Designing a minibinder against a HicB family antitoxin

The target is the HicB family antitoxin component of a Bacteroidota toxin-antitoxin system, or possibly one domain of it.

Target sequence: METLRYKGFVGSIEAELKDNTLYGKVLGLDAKTMITYEGSTLSELKKDFQNGVDDYIAHCKEHNIPLHKSYSGNFNIRIPSDLHAKIAATAQSAGLSLNAFIKDTLSKAVM

Starting binder sequence: MKLTEEEVFQIMSKAFRQFQFALMAILREGEEKGLSKELVERLLKKEYKKMLRIIDIIEKESGIDLSRSRKRAKRDFKLALEMLKKQ

This is the structural model for those sequences.
């Protein structure tokens, strides 16, 4: 999946074929935050994305809004028992705790 | 005297950023103050109608077709409505 990246922000790429318009929104923000952008070319889309991120950062600074919501780093997931067994065995063969293996795998997936 | 294409681009870029920030402010204040979703939706629609009027004025003063700008405003408004539903 293709994404835009700038200053730690990640954004989607979508197309409106009727108008030959590329557009998107920044992902992973809190539920009340929206940053959208568009362009007729990929170059214009990237520029509008970067401008939107810069404007949002400036806006947050001006209004004392934190750029990121606070995450504890702790969460629960539900997975099939067969998958749980497979990742536990894979972690053991790699010499890692289950938690360490999951952290490493998730880190690689979001780079 | 008509606005140039460059002047239209600059005015529209600023107007869209202010529109987006206004939508965000309404969503955030609505949640913080416990406003009903009906009231928040009305406030979002009011901002959207204001943006459409701005686009109409700039189109008239420039002679430049701004139908794409209207589509962008609608897309942003619909996104704000979707965000409201997820509260």
């Amino acid at each position: 999946m293709e994404t835009l990246r700038y200053k730690g922000f990640v954004g989607s790429i979508e197309a409106e074929l009727k108008d030959n318009t590329l557009y998107g929104k920044v992902l992973g923000l809190d539920a009340k935050t929206m940053i959208t952008y568009e362009g007729s070319t990929l170059s214009e889309l990237k520029k509008d994305f970067q401008n939107g991120v810069d404007d949002y950062i400036a806006h947050c600074k001006e209004h004392n809004i934190p750029l990121h919501k606070s995450y504890s780093g702790n969460f629960n997931i539900r997975i099939p028992s067969d998958l749980h067994a497979k990742i536990a065995a894979t972690a053991q063969s790699a010499g890692l705790s289950l938690n360490a293996f999951i952290k490493d795998t998730l880190s690689k997936a979001v780079m | 005297m008509k606005l140039t294409e460059e002047e239209v681009f600059q005015i529209m870029s600023k107007a869209f950023r202010q529109f987006q920030f206004a939508l965000m402010a309404i969503l955030r204040e609505g949640e913080e103050k416990g406003l009903s979703k009906e009231l928040v939706e009305r406030l979002l629609k009011k901002e959207y109608k204001k943006m459409l009027r701005i686009i109409d004025i700039i189109e008239k003063e420039s002679g430049i077709d701004l139908s794409r700008s209207r589509k962008r405003a609608k897309r942003d408004f619909k996104l704000a409505l979707e965000m409201l539903k997820k509260q």

All structures and binding changes here come from a model's prediction of each variant's interface, not from measurement.

1. What does R72L, in the binder's third helix, do? Prediction: The candidate comes out far behind the starting design. Leucine still rests against the target's Glu38 but cannot replace arginine's salt bridge to target Asp48. The nearby bridge from binder Arg75 to Glu38 also disappears, suggesting that this acidic patch needs positive partners.

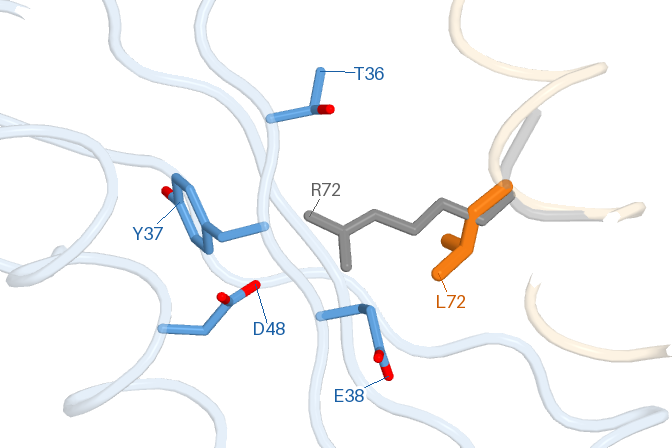
R72L beside target Thr36, Tyr37, Glu38 and Asp48, with the old side chain gray, the new one orange and the target's residues blue. Only one of the repeated predictions is pictured each time, with dashes for its possible hydrogen bonds; the text counts only contacts that most of the models share.

2. How does D76Y, one turn along the same helix, fare? Prediction: The calculation strongly disfavors it relative to the start. Binder Asp76 fits against the target's Met34 and Thr36 and hydrogen-bonds to the latter. With tyrosine, the model cannot place the binder reliably. The ring may be too bulky, but there are no dependable contacts to confirm this.

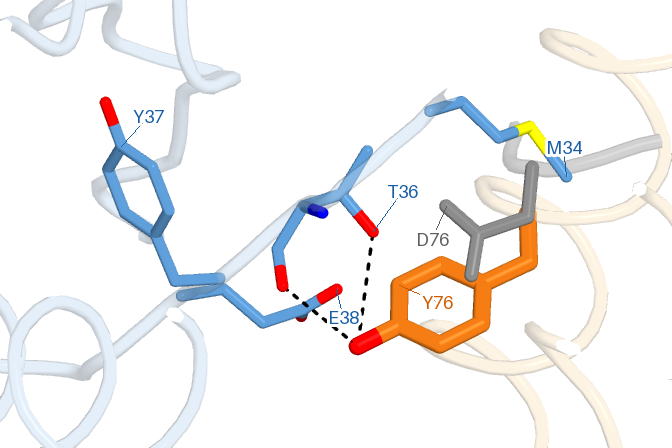
D76Y with target Met34, Thr36, Tyr37 and Glu38.

3. What about methionine at binder position 72, through R72M? Prediction: It falls far behind the starting design. The flexible chain lies against the target's Tyr37 and Glu38, yet the salt bridge to Asp48 is gone. Both hydrophobic replacements retain some packing and give up the charge, so charge is probably what matters here.

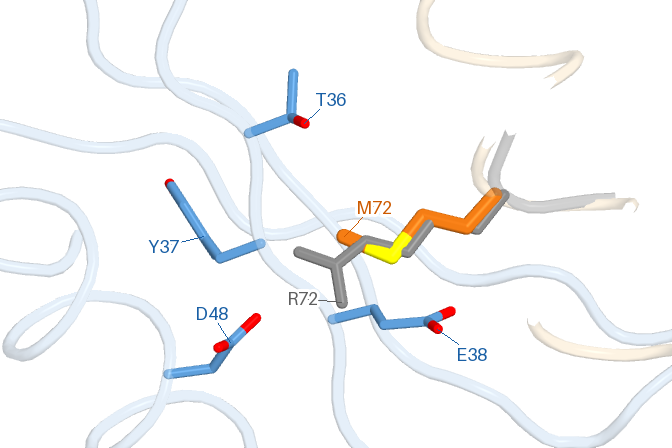
R72M with target Thr36, Tyr37, Glu38 and Asp48.

4. What happens when L23Q in the first helix accompanies R75Y in the third? Prediction: The pair is disfavored against the start. Glutamine only grazes target Met34, where leucine was packed. Tyrosine preserves arginine's contact with target Tyr23 but not its salt bridge to Glu38, and binder Arg28 loses its hydrogen bond to target Thr33. Either mutation, or both, could be responsible.

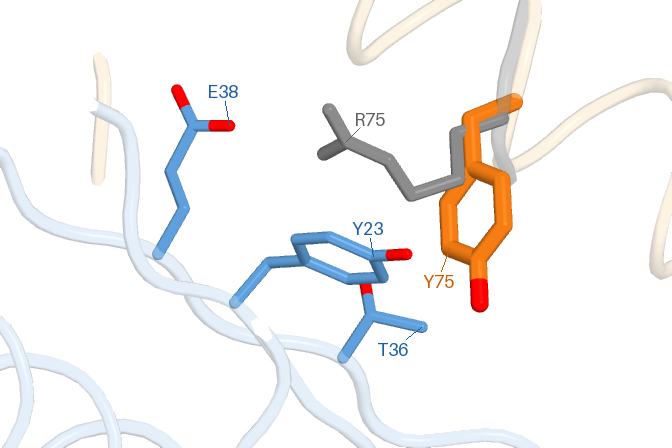
R75Y with target Tyr23, Thr36 and Glu38.

5. How does the first helix take E31Q? Prediction: The candidate is about level with the starting design, which is retained. Glutamine stays against target Lys32 without glutamate's salt bridge. That charge pair seems to contribute little, as often happens when water competes for both partners.

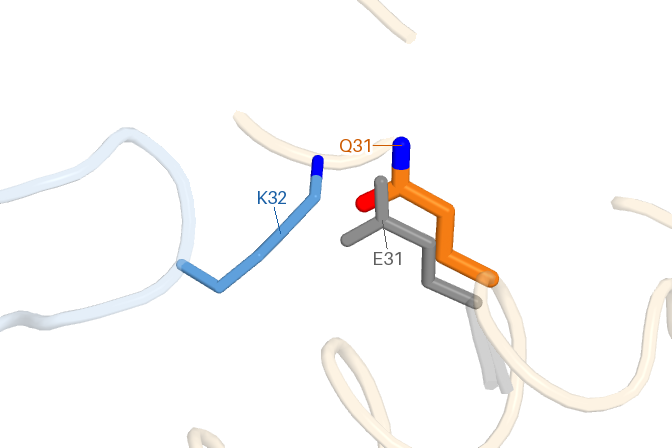
E31Q beside target Lys32.

6. What comes of L23F, also in the first helix? Prediction: It comes out ahead of the start and becomes the best design so far. Leucine and phenylalanine both pack against target Met34, so no new partner is involved. The broader aromatic ring may cover methionine's polarizable, sulfur-containing side chain more fully.

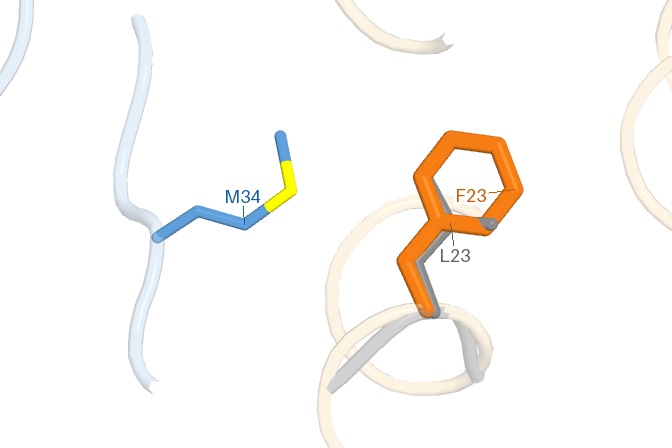
L23F beside target Met34.

7. With binder Phe23 in place, what do the first-helix mutations M24Q and R28H do? Prediction: Together they fall behind the best design so far. Binder Met24 touched the target's Thr33, Met34 and Tyr56, whereas glutamine keeps only Thr33. Histidine leans on target Lys32 but lacks arginine's salt bridge to Asp30 and hydrogen bond to Thr33. Packing and polar contacts vanish together, so their costs cannot be separated.

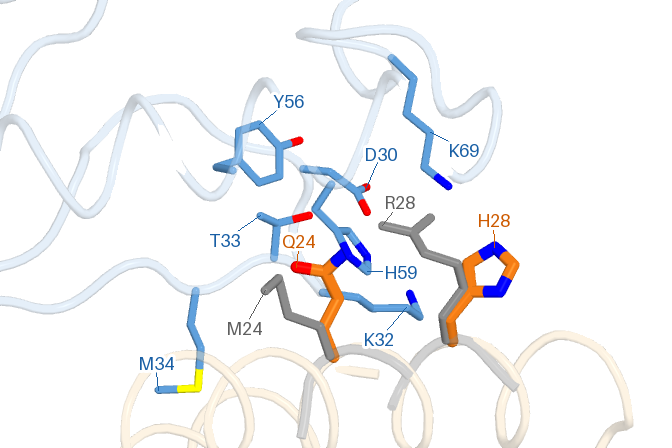
M24Q and R28H among target residues including Asp30, Lys32, Thr33, Met34 and Tyr56.

8. What if D76E lengthens the binder's acidic side chain by one carbon? Prediction: The calculation disfavors it. Glutamate keeps the contact with target Met34 and the hydrogen bond to Thr36, but no longer nestles against Thr36. Binder Gln20 gains a bond to that residue's backbone, while binder Leu79 and Gln87 lose target Lys25 and Lys32, respectively. The extra length may disturb the seating of the third helix.

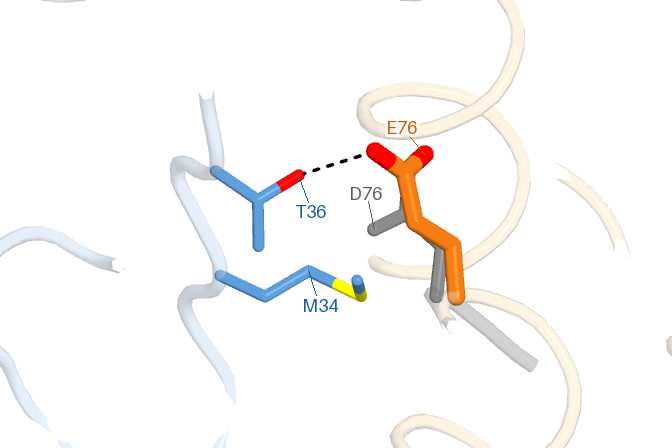
D76E with target Met34 and Thr36.

9. And if D76R reverses the charge there? Prediction: The candidate lands far behind the best design so far. Arginine hydrogen-bonds to target Thr36, including its backbone, but loses aspartate's packing. Binder Gln20 and Arg28 gain contacts, while binder Arg17 loses its salt bridge to target Asp48 and its bonds to the Thr36 and Asp48 backbones. All three replacements for Asp76 are larger, suggesting a site with little spare room.

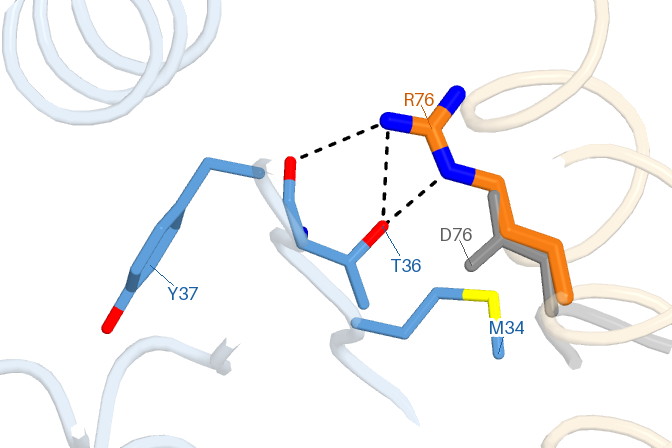
D76R with target Met34, Thr36 and Tyr37.

10. What is the effect of R75M in the third helix? Prediction: It is disfavored relative to the best design so far. Like tyrosine earlier, methionine holds on to target Tyr23 but forfeits the salt bridge to Glu38. Elsewhere, binder Arg68 and Arg72 gain some packing while Met24 and Leu79 lose some. The missing charge is a plausible cause, though these shifts may contribute.

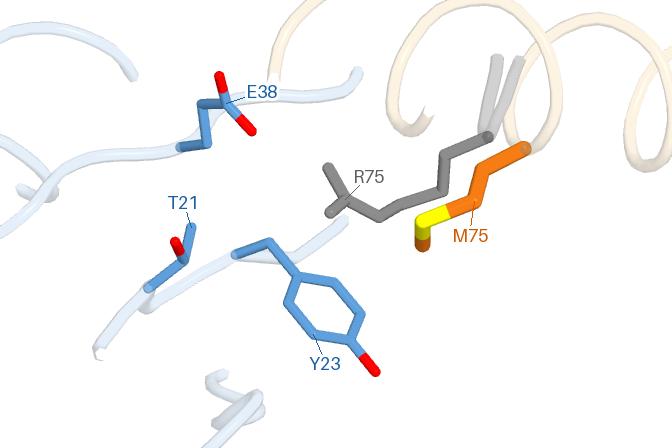
R75M with target Thr21, Tyr23 and Glu38.

11. How does Q87L, in the loop at the binder's end, compare? Prediction: The calculation favors it, and it joins L23F in the best design so far. Both glutamine and leucine lie against target Lys32. Lysine carries its charge on a long hydrocarbon stem, which leucine may suit better, although the unchanged contact does not establish this.

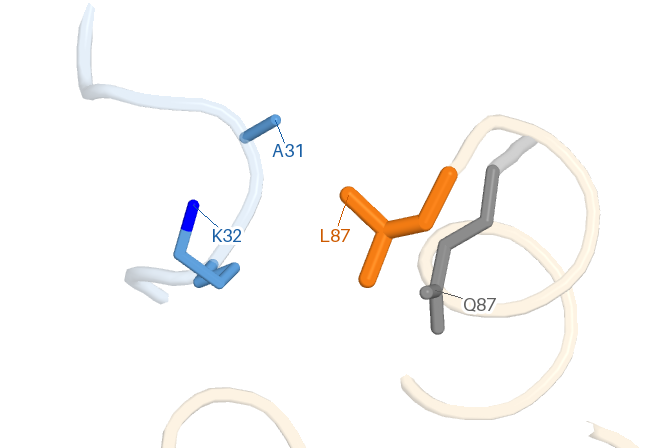
Q87L with target Ala31 and Lys32.

12. What follows from combining Q20A in the first helix with A80I in the third? Prediction: The candidate comes out ahead, and both mutations are carried forward. Binder Ala20 gives up glutamine's hydrogen bond to target Thr36 and only brushes Met34, and binder Arg17 loses its bond to the Thr36 backbone. Binder Ile80, however, packs against Met34, which alanine hardly reached. Added hydrophobic contact may outweigh the lost bonds, but neither mutation is tested alone.

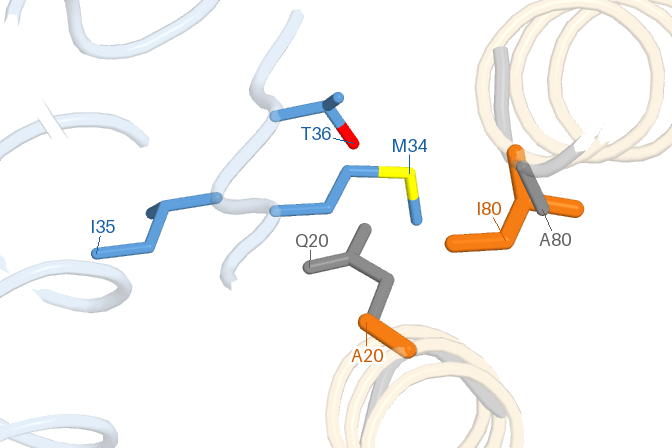
Q20A and A80I with target Met34, Ile35 and Thr36.

13. How do M24R and R75F fare on this updated binder? Prediction: They are strongly disfavored. No reliable bound arrangement emerges, so the new contacts are unknown. Previously, binder Met24 sat against target Thr33 and Met34, while binder Arg75 touched target Tyr23 and paired with Glu38. Adding a charge at a packing site and removing one from a salt bridge could each be costly.

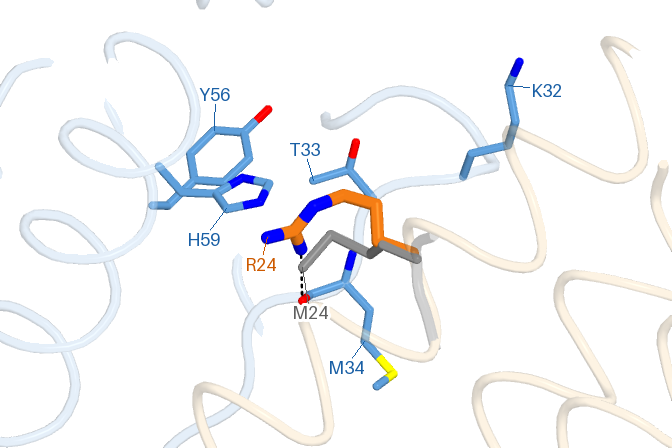
M24R with target Lys32, Thr33, Met34, Tyr56 and His59.

14. What does K86R do at the end of the third helix? Prediction: It roughly ties with the best design so far and is not kept. Neither lysine nor arginine makes lasting contact with the target, so exchanging one positive side chain for another probably leaves the interface undisturbed.

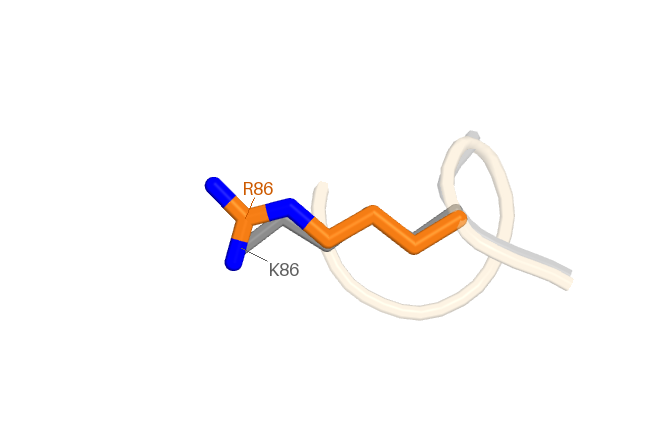
K86R, with no target residue near enough to be drawn.

15. What if F23Y adds a hydroxyl to the binder's ring at position 23? Prediction: The calculation has no clear preference, so phenylalanine stays. Either ring packs against target Met34, suggesting that the aromatic surface is the useful part. Binder Ser13 gains a hydrogen bond to target Asp48, and binder Arg17 trades contacts with target Gly52 and the Asp48 backbone for one with Asn51, to little net effect.

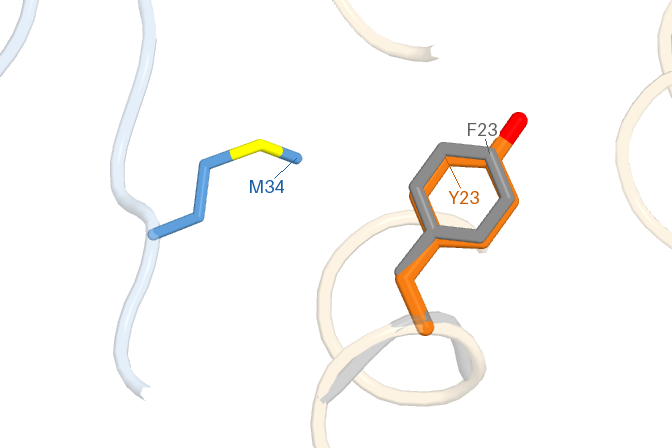
F23Y beside target Met34.

16. Where does F21D, in the first helix, leave the design? Prediction: It ends up far behind the best design so far. Binder Phe21 lies against Asp55, Tyr56 and His59 on a target helix, and the variant cannot be positioned with confidence. Aspartate removes the ring and would bring a negative charge near Asp55, so lost packing and repulsion are both plausible explanations.

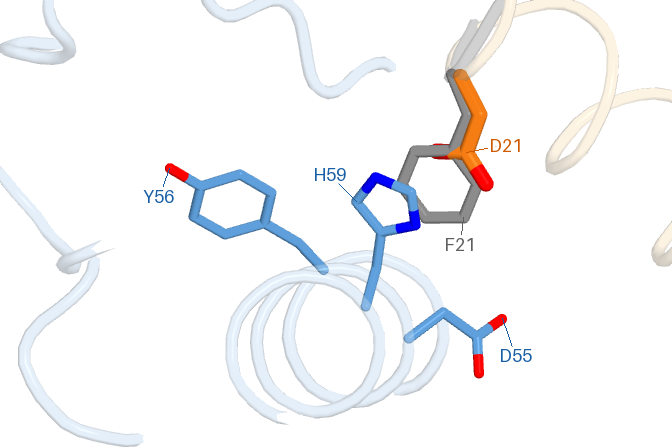
F21D laid onto the earlier design's pose, with target Asp55, Tyr56 and His59.

17. What about F21Y together with R68K in the third helix? Prediction: The pair comes out about even and is not adopted. Binder Tyr21 keeps ring contacts with target Tyr56 and His59 and hydrogen-bonds to the backbones of Asp55 and Tyr56. Binder Lys68 loses arginine's hydrogen bond to target Ser40 and merely skims that area. Both mutations may be neutral, or their effects may cancel.

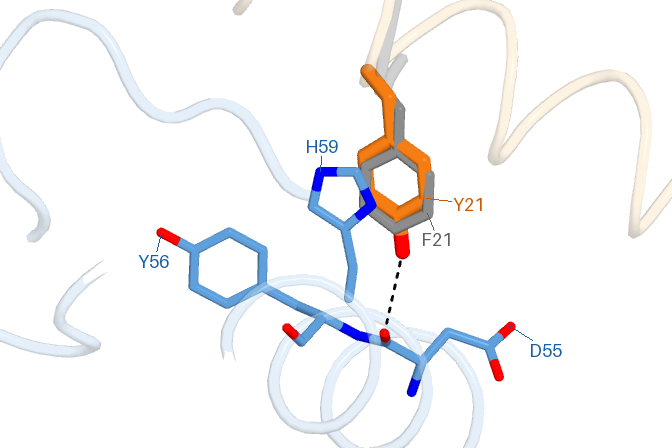
F21Y with target Asp55, Tyr56 and His59.

18. How does R68K fare when paired with F23Y? Prediction: This candidate is about level with the best design so far, which stands. The binder's Tyr23 covers target Met34 as phenylalanine did, while its Lys68 exchanges the bond to target Ser40 for contact with Asp19. Since F23Y alone changes little, the Ser40 bond appears dispensable.

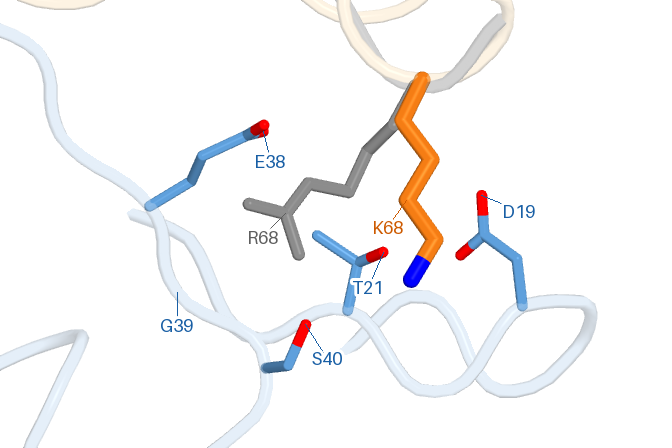
R68K with target Asp19, Thr21, Glu38, Gly39 and Ser40.

19. What results from E31D in the first helix and E47Q in the second? Prediction: They are neither favored nor disfavored, and are not kept. The shorter binder Asp31 still touches target Lys32 and forms the salt bridge, while binder position 47 has no stable target contact before or after. Small rearrangements of binder Ser13 and Arg17 around target Asp48 and Asn51 bring no evident benefit.

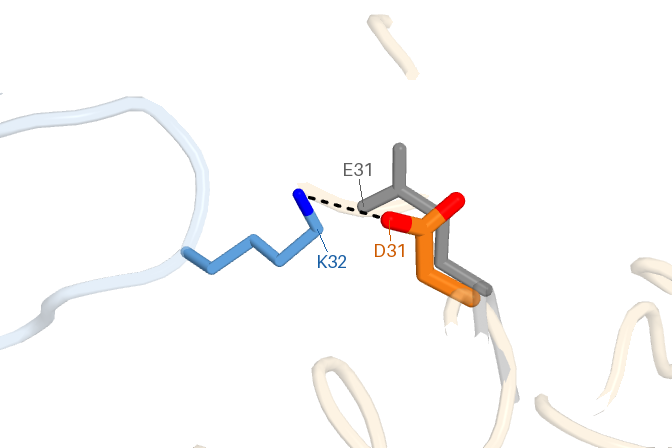
E31D beside target Lys32.

The best design overall is candidate 12, which carries Q20A, L23F, A80I and Q87L. It comes out far ahead of the start in the prediction, and its interface is modelled with confidence.

Final binder sequence: MKLTEEEVFQIMSKAFRQFAFAFMAILREGEEKGLSKELVERLLKKEYKKMLRIIDIIEKESGIDLSRSRKRAKRDFKLILEMLKKL

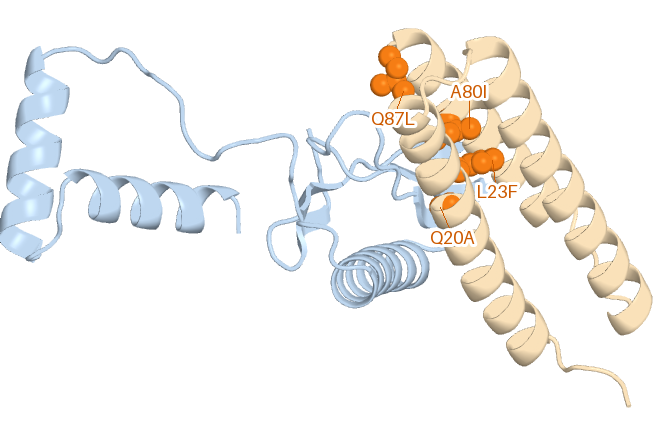
The whole final complex, with the target pale blue, the binder pale orange and the side chains that differ from the start as orange spheres.

What does this target want from a binder? The predictions favor hydrophobic side chains around target Met34, supplied by binder Phe23, Met24, Leu79, Ile80 and Met83. An aromatic ring is preferred to leucine at position 23, while Ile80 is supported only together with Ala20. A second ring, at binder position 21, suits target Tyr56 and His59, and leucine at position 87 is favored beside target Lys32.

The calculation also favors positive charge facing the target's acids. Binder Arg72 pairs with target Asp48, and binder Arg75 with target Glu38. Binder Arg17 bridges to target Asp48 and Asp55, and binder Lys71 to target Asp19, though neither is tested by mutation. At binder position 76, the short aspartate is preferred against target Thr36.

The changes predicted to weaken binding, and so the ones to avoid, are removing the charge at binder position 72 or 75, enlarging Asp76 and replacing Phe21 with an acid. Polar replacements for Met24 also look unfavorable, though they appear only alongside other mutations. Conservative changes at binder positions 31, 47, 68 and 86 seem to make little computed difference.